# Minibinder substitutions at the RGS domain of flbA

A loop cysteine, lying next to a proline and near a phenylalanine and two glutamates, marked the binding site on the RGS domain of the developmental regulator flbA from Emericella nidulans. An 83-residue minibinder met this surface with two helices. All structures and effects described here came from computation, and none was measured.

Target sequence: SNNARLNHILQDPALRLLFREFLRFSLCEENLSFYIDVSEFTTQYHKFDKVGHFKKPDAVRETLAAAYGLYNAFLAPGSPCELNIDHALRNSLASRMTKAVGDDDSMLKSLQEVVQLFEMAQTSVFKLMSSDSVPKFLRDPKYSAI

Starting binder: GARRVRKQIADTKQPIELQIIVLALIQRKIDATEAKLGSPELAAKLWFLKQQYAALQTAYDDDVALLKKLQVKHAAIGDSDDD

Each step applied one or more substitutions to the running best, initially the starting binder, and was compared with it.

## Helix 2 and the surface around target Cys81

Step 1 made A55Y in binder helix 2, where alanine had rested against target Pro80. The variant ranked lower. The tyrosine reached target Asn72, Ala76, Ser79 and Pro80 and hydrogen-bonded to the Pro77 backbone, but the helix lost contacts with target Arg20, Glu30 and Glu40. The bulky ring may have levered it out of place.

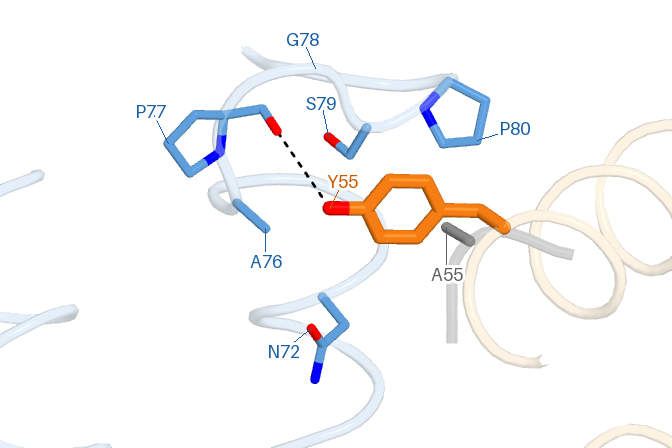
A55Y near target Asn72, Pro77 and Pro80, with the old side chain in gray, the new one in orange and target residues in blue. Only one of the repeated predictions is pictured each time, with dashes for its possible hydrogen bonds; only those that persist from model to model count as bonds in the text.

Step 2, Q52E, replaced a binder glutamine that hydrogen-bonded to target Asp37 and lay against Ala73. A large predicted loss followed, and the binder could not be placed reliably. Glutamate lacks the amide's hydrogen-bond donor, and its charge probably repelled the aspartate.

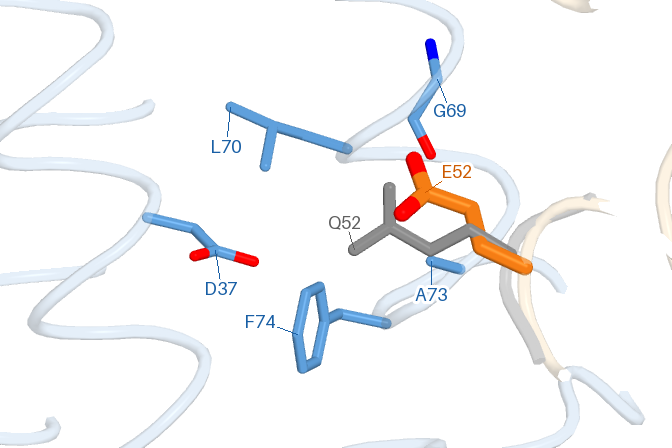
Q52E among target Asp37, Ala73 and Phe74.

Step 3 combined P40E/L42D/F48Y. Binder Pro40 had touched target Leu17, Leu42 had no lasting partner, and Phe48 had sat among target Glu29, Glu30, Ser33, Phe74 and Cys81. The calculation disfavored the set. With the complex left uncertain, the loss could not be traced to any one substitution.

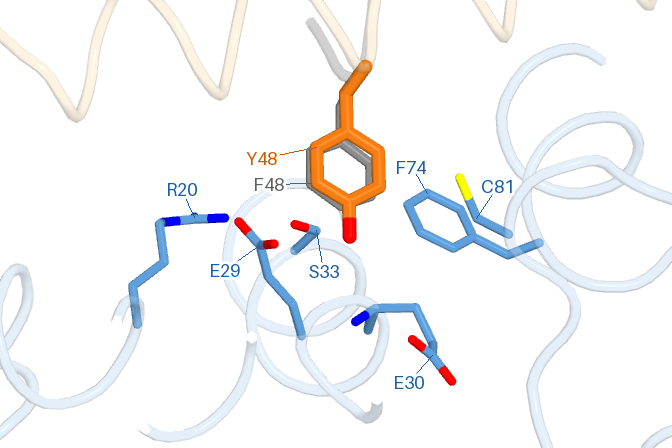
F48Y beside target Glu30, Ser33, Phe74 and Cys81.

Step 4 made P40D/L42D/L66E, of which only the proline had touched the target, at Leu17. The ranking was essentially unchanged, and the set was not kept. Binder Asp40 still met target Leu17, and the other two acids made no regular contact. Helix 1 gained contacts, while binder Lys45 lost its salt bridge to target Glu40.

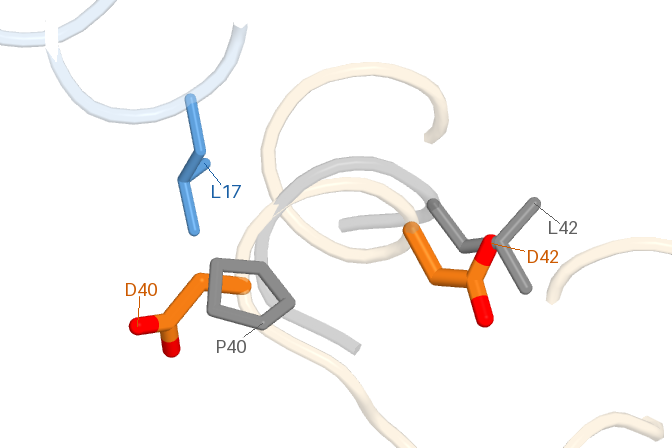
P40D and L42D, shown with target Leu17.

Step 5, K45N, removed the binder lysine that paired with target Glu40. It was predicted to diminish binding and gave no dependable placement. The same bridge had vanished in step 4 without a net cost, so asparagine's poor fit to helices may have mattered more than the missing charge.

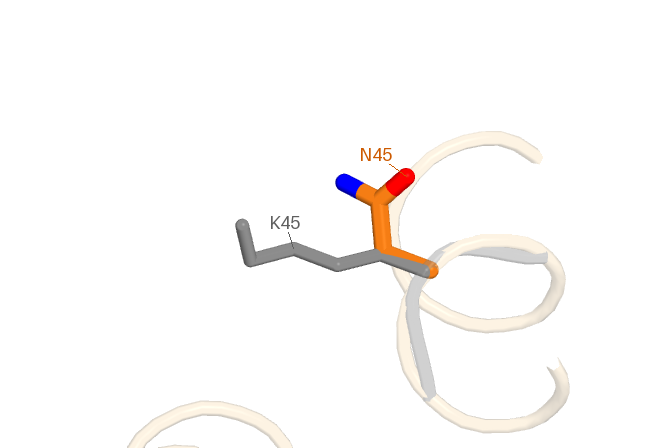
K45N, with the old binder laid onto the new pose and no target residue close enough to draw.

Step 6 introduced L18Y/Q52I/A55F. Binder Leu18, in helix 1, had contacted target Ala65 and Tyr68, while Gln52 had met target Asp37 and Ala73, and Ala55 target Pro80. The combination was computed to be strongly unfavorable, and its position on the target was unresolved. Crowding by the rings and loss of the glutamine's hydrogen bond were both plausible causes.

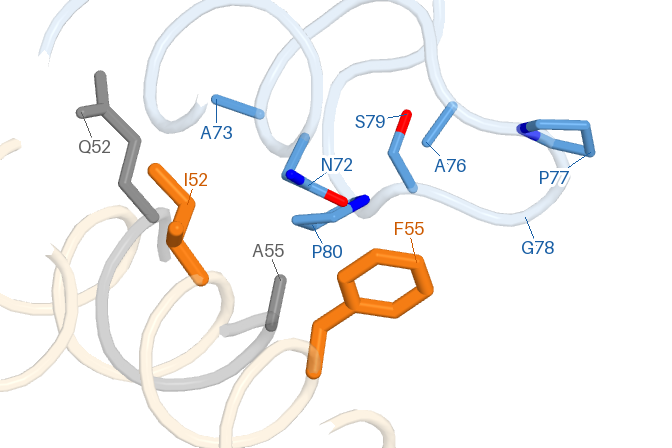
A55F and Q52I near target Asn72, Ala73 and Pro80.

## Both helices, from target Glu30 to Val101

Step 7 made V22A/L25A/F48Y. Binder Val22 had touched target Ala65, Leu25 had leaned on target Glu62, and Phe48 had occupied the patch beside target Cys81. The set was predicted to boost binding and became the running best.

Binder Tyr48 kept the ring's contacts and added a hydrogen bond to the target Glu30 backbone. Ala22 still met target Ala65, whereas Ala25 lost touch. The hydroxyl may have anchored helix 2 while smaller side chains let helix 1 settle, but this step did not separate those effects.

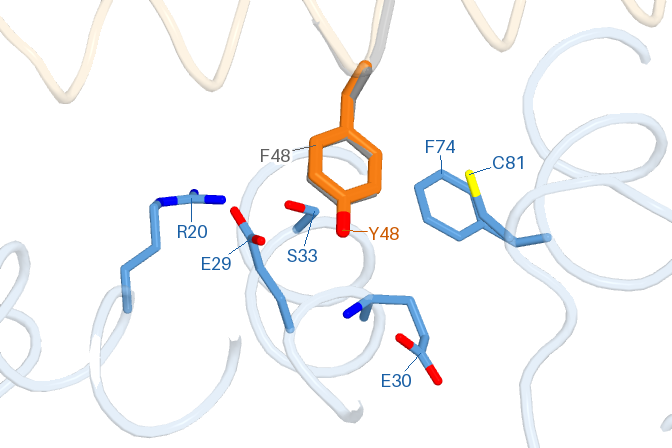
F48Y with target Glu29, Glu30, Phe74 and Cys81.

Step 8, E17Y, exchanged a binder glutamate that formed a salt bridge with target Arg61. Predicted binding hardly moved, and the glutamate stayed. The binder was modelled in a different orientation, with Tyr17 against target Ser33, Phe74 and Cys81, so the result said little about the salt bridge itself.

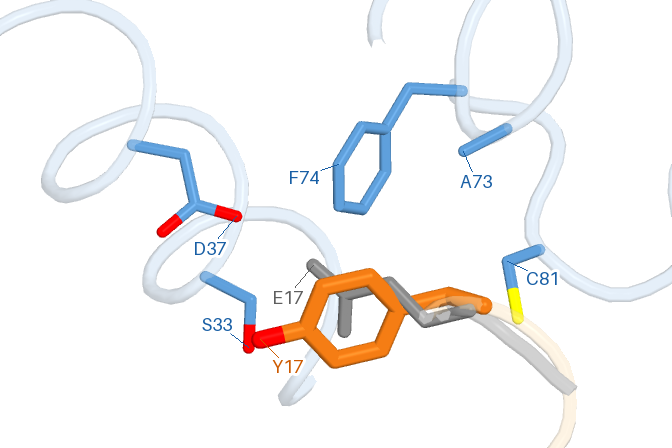
E17Y near target Ser33, Phe74 and Cys81, with the old binder laid onto the new pose.

Step 9 applied Y48T to the binder ring that spanned the patch from target Glu29 to Cys81 and bonded to the Glu30 backbone. The variant ranked far lower. Threonine only grazed target Arg20, Ser33 and Asp37, and was probably too short to fill the space.

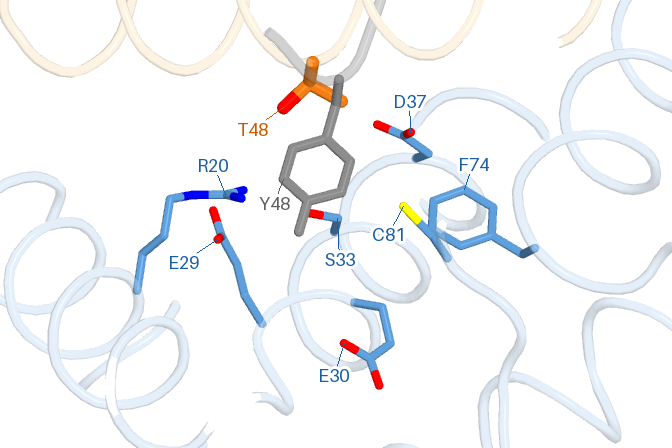
Y48T among target Arg20, Glu30, Ser33 and Asp37.

In step 10, Q14V replaced a binder glutamine that lay against target Val101 and hydrogen-bonded to its backbone. The calculation was indifferent, and the running best stood. Valine kept the packing, and new contacts from binder Asp11 and Pro15 to the same target loop may have offset the missing bond.

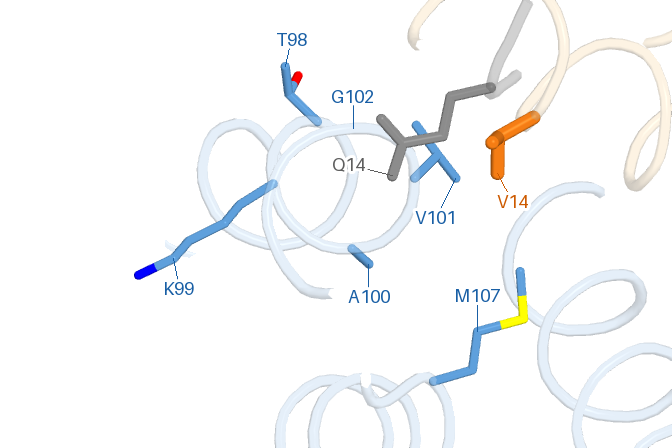
Q14V beside target Ala100, Val101 and Gly102.

Step 11 made A55V, where the binder alanine touched target Pro80 and its backbone hydrogen-bonded to target Asn72. This was predicted to diminish binding sharply, and no reliable arrangement emerged. Valine is smaller than the tyrosine of step 1, so size alone seemed an incomplete explanation. Branching next to the backbone may have suited this close helical contact especially poorly.

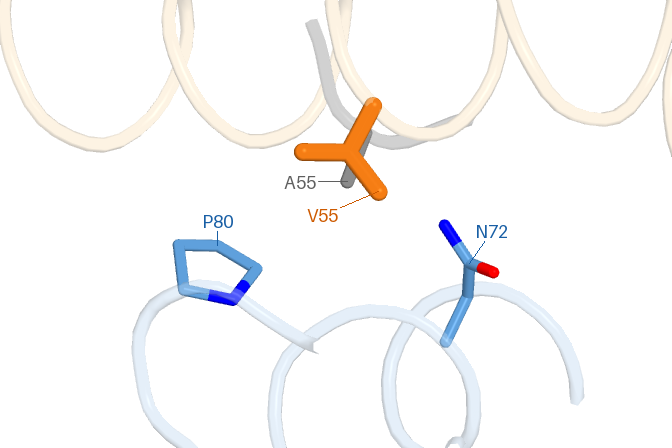
A55V with target Asn72 and Pro80.

Step 12, A25Q, lengthened a binder residue that had no consistent target partner. It brought a predicted gain and was carried forward. The glutamine rested on target Ala66 and hydrogen-bonded to the backbones of Glu62 and Ala66. Its amide apparently reached polar groups with which neither an alanine nor a leucine side chain could bond.

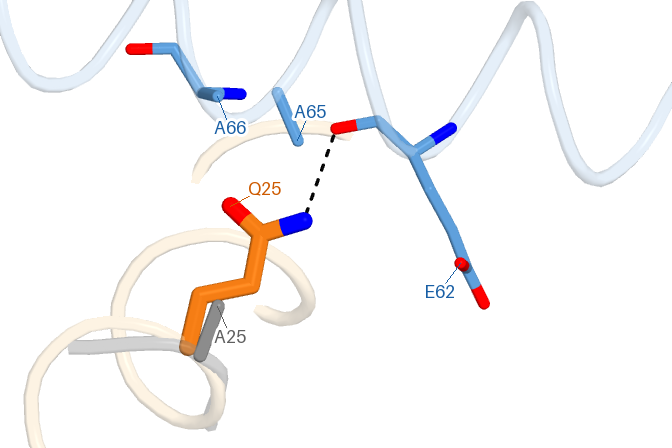
A25Q facing target Glu62, Ala65 and Ala66.

Step 13 repeated Y48T on the new running best, whose tyrosine contacted target Glu29, Glu30, Ser33 and Cys81. The calculation again disfavored it strongly. Threonine held no lasting contact, and binder Pro40 and Ala44 parted from target Leu17 and Arg20, suggesting that the ring helped seat this stretch of helix 2.

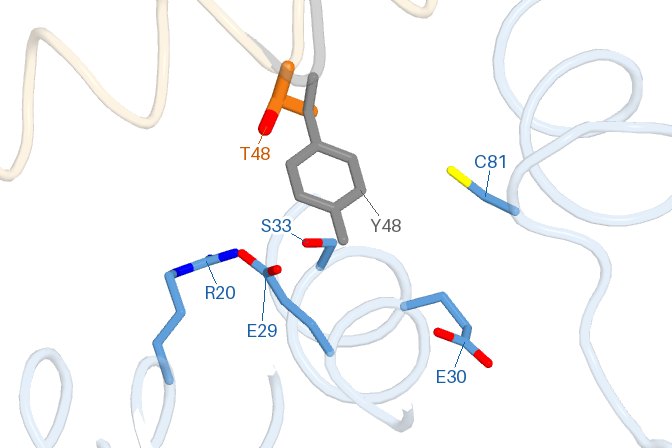
Y48T near target Glu29, Glu30, Ser33 and Cys81.

Step 14 combined A10D/P40D/Y48F. Binder Ala10 had no regular partner, Pro40 met target Leu17, and Tyr48 lay in its patch by target Glu30. The predicted loss was large. Asp40 and Phe48 kept those contacts, although the binder's Ile21 left target Arg61 and its Ala55 backbone lost the bond to target Asn72. Since P40D had been tolerated in step 4, the missing hydroxyl was a reasonable suspect, but A10D could not be excluded.

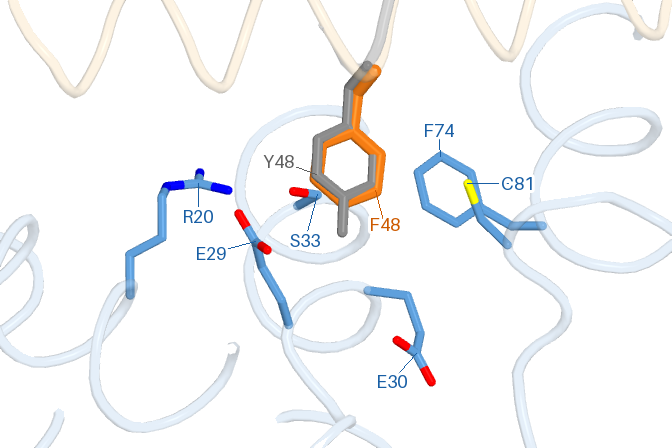
Y48F with target Glu29, Glu30, Ser33 and Cys81.

## Around target Asn72 and the flanking loops

Step 15, A55G, removed the binder methyl group that touched target Pro80. The variant ranked slightly higher and became the running best. Glycine gave up that contact but kept the backbone bond to target Asn72, and binder Glu17 now touched target Val101. Together with the larger residues tried here, this suggested that the helix had little room to spare.

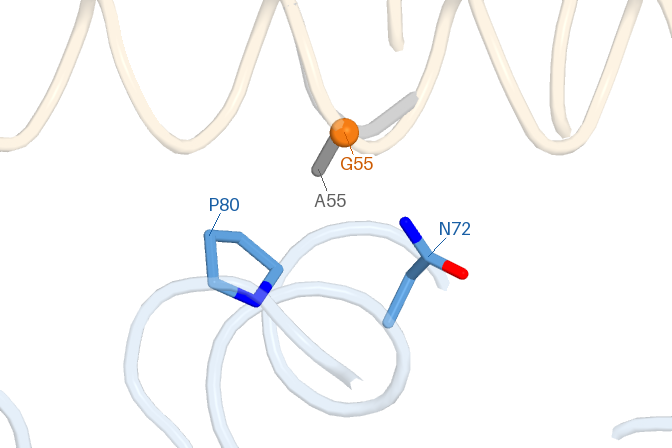
A55G next to target Asn72 and Pro80.

Step 16 made Q25F/E41D/L56F. Binder Gln25 had bonded to the target backbone at Glu62 and Ala66, Glu41 had paired with target Arg16, and Leu56 had lain against target Tyr68 and Asn72. The set ranked far lower, with no trustworthy model of the complex. Lost hydrogen bonds, a shorter acid or added bulk could each have contributed.

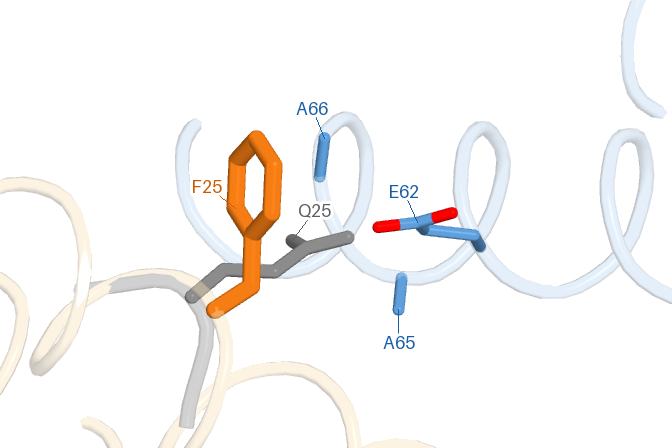
Q25F beside target Glu62, Ala65 and Ala66.

Step 17, L56T, changed only the binder leucine against target Tyr68 and Asn72. It was computed to be slightly favorable and was kept. Threonine left Tyr68 but both touched and hydrogen-bonded to Asn72, whose amide was probably better matched by a small polar neighbor.

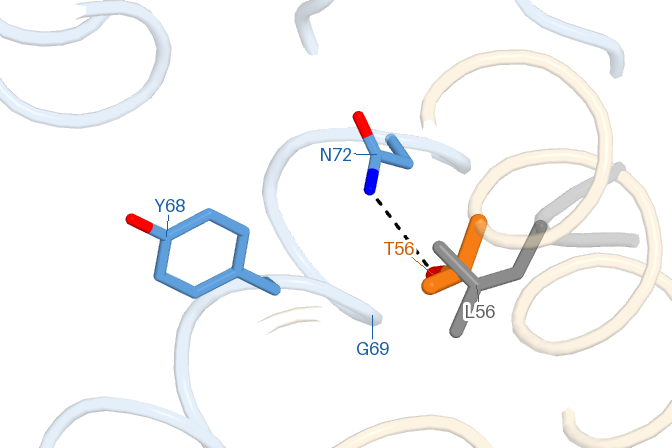
L56T with target Tyr68, Gly69 and Asn72.

Step 18 made Q14L, where the binder glutamine now bonded to the backbones of target Val101 and Gly102 and contacted Val101 and Met107. No appreciable change was predicted, so glutamine remained. Leucine kept both packing contacts, and its nonpolar surface may have compensated for the lost bonds.

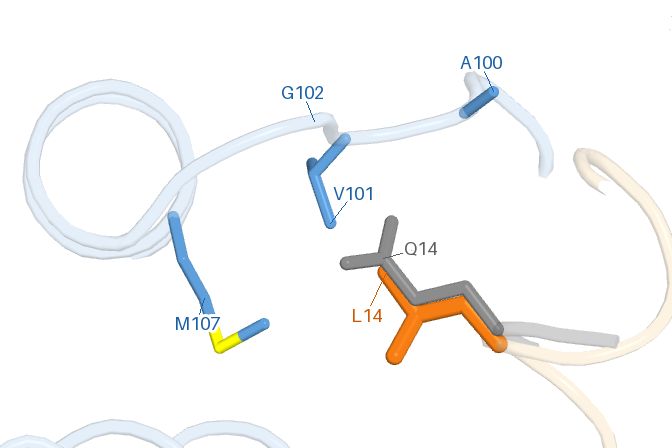
Q14L near target Val101, Gly102 and Met107.

## The interface as a whole

The overall best was the design from step 17. It carried V22A/L25Q/F48Y/A55G/L56T relative to the start, ranked far higher, and had a confidently predicted interface.

Final binder: GARRVRKQIADTKQPIELQIIALAQIQRKIDATEAKLGSPELAAKLWYLKQQYAGTQTAYDDDVALLKKLQVKHAAIGDSDDD

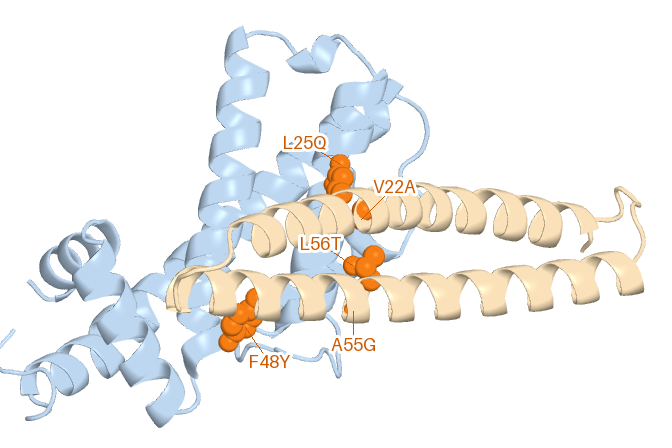
The whole final complex, with the target in pale blue, the binder in pale orange and side chains that differ from the start as orange spheres.

On binder helix 2, the predictions favored a tyrosine at position 48, its ring against target Glu29, Ser33, Phe74 and Cys81 and its hydroxyl within reach of the Glu30 backbone. They also favored a neutral hydrogen-bond donor, glutamine, at position 52 opposite target Asp37. Glycine at 55 and threonine at 56, both near target Asn72, gave smaller predicted gains.

On binder helix 1, glutamine was preferred at position 25, where it reached the target backbone. Binder Leu18, Ile21 and Ala22 supplied nonpolar packing around target Ala65 and Tyr68, though none was varied alone. Position 14 accepted glutamine, valine or leucine about equally.

The calculations argued against a short side chain at binder position 48, an acid at 52, asparagine in place of Lys45, and a branched or bulky residue at 55, where the binder passed close to target Pro80.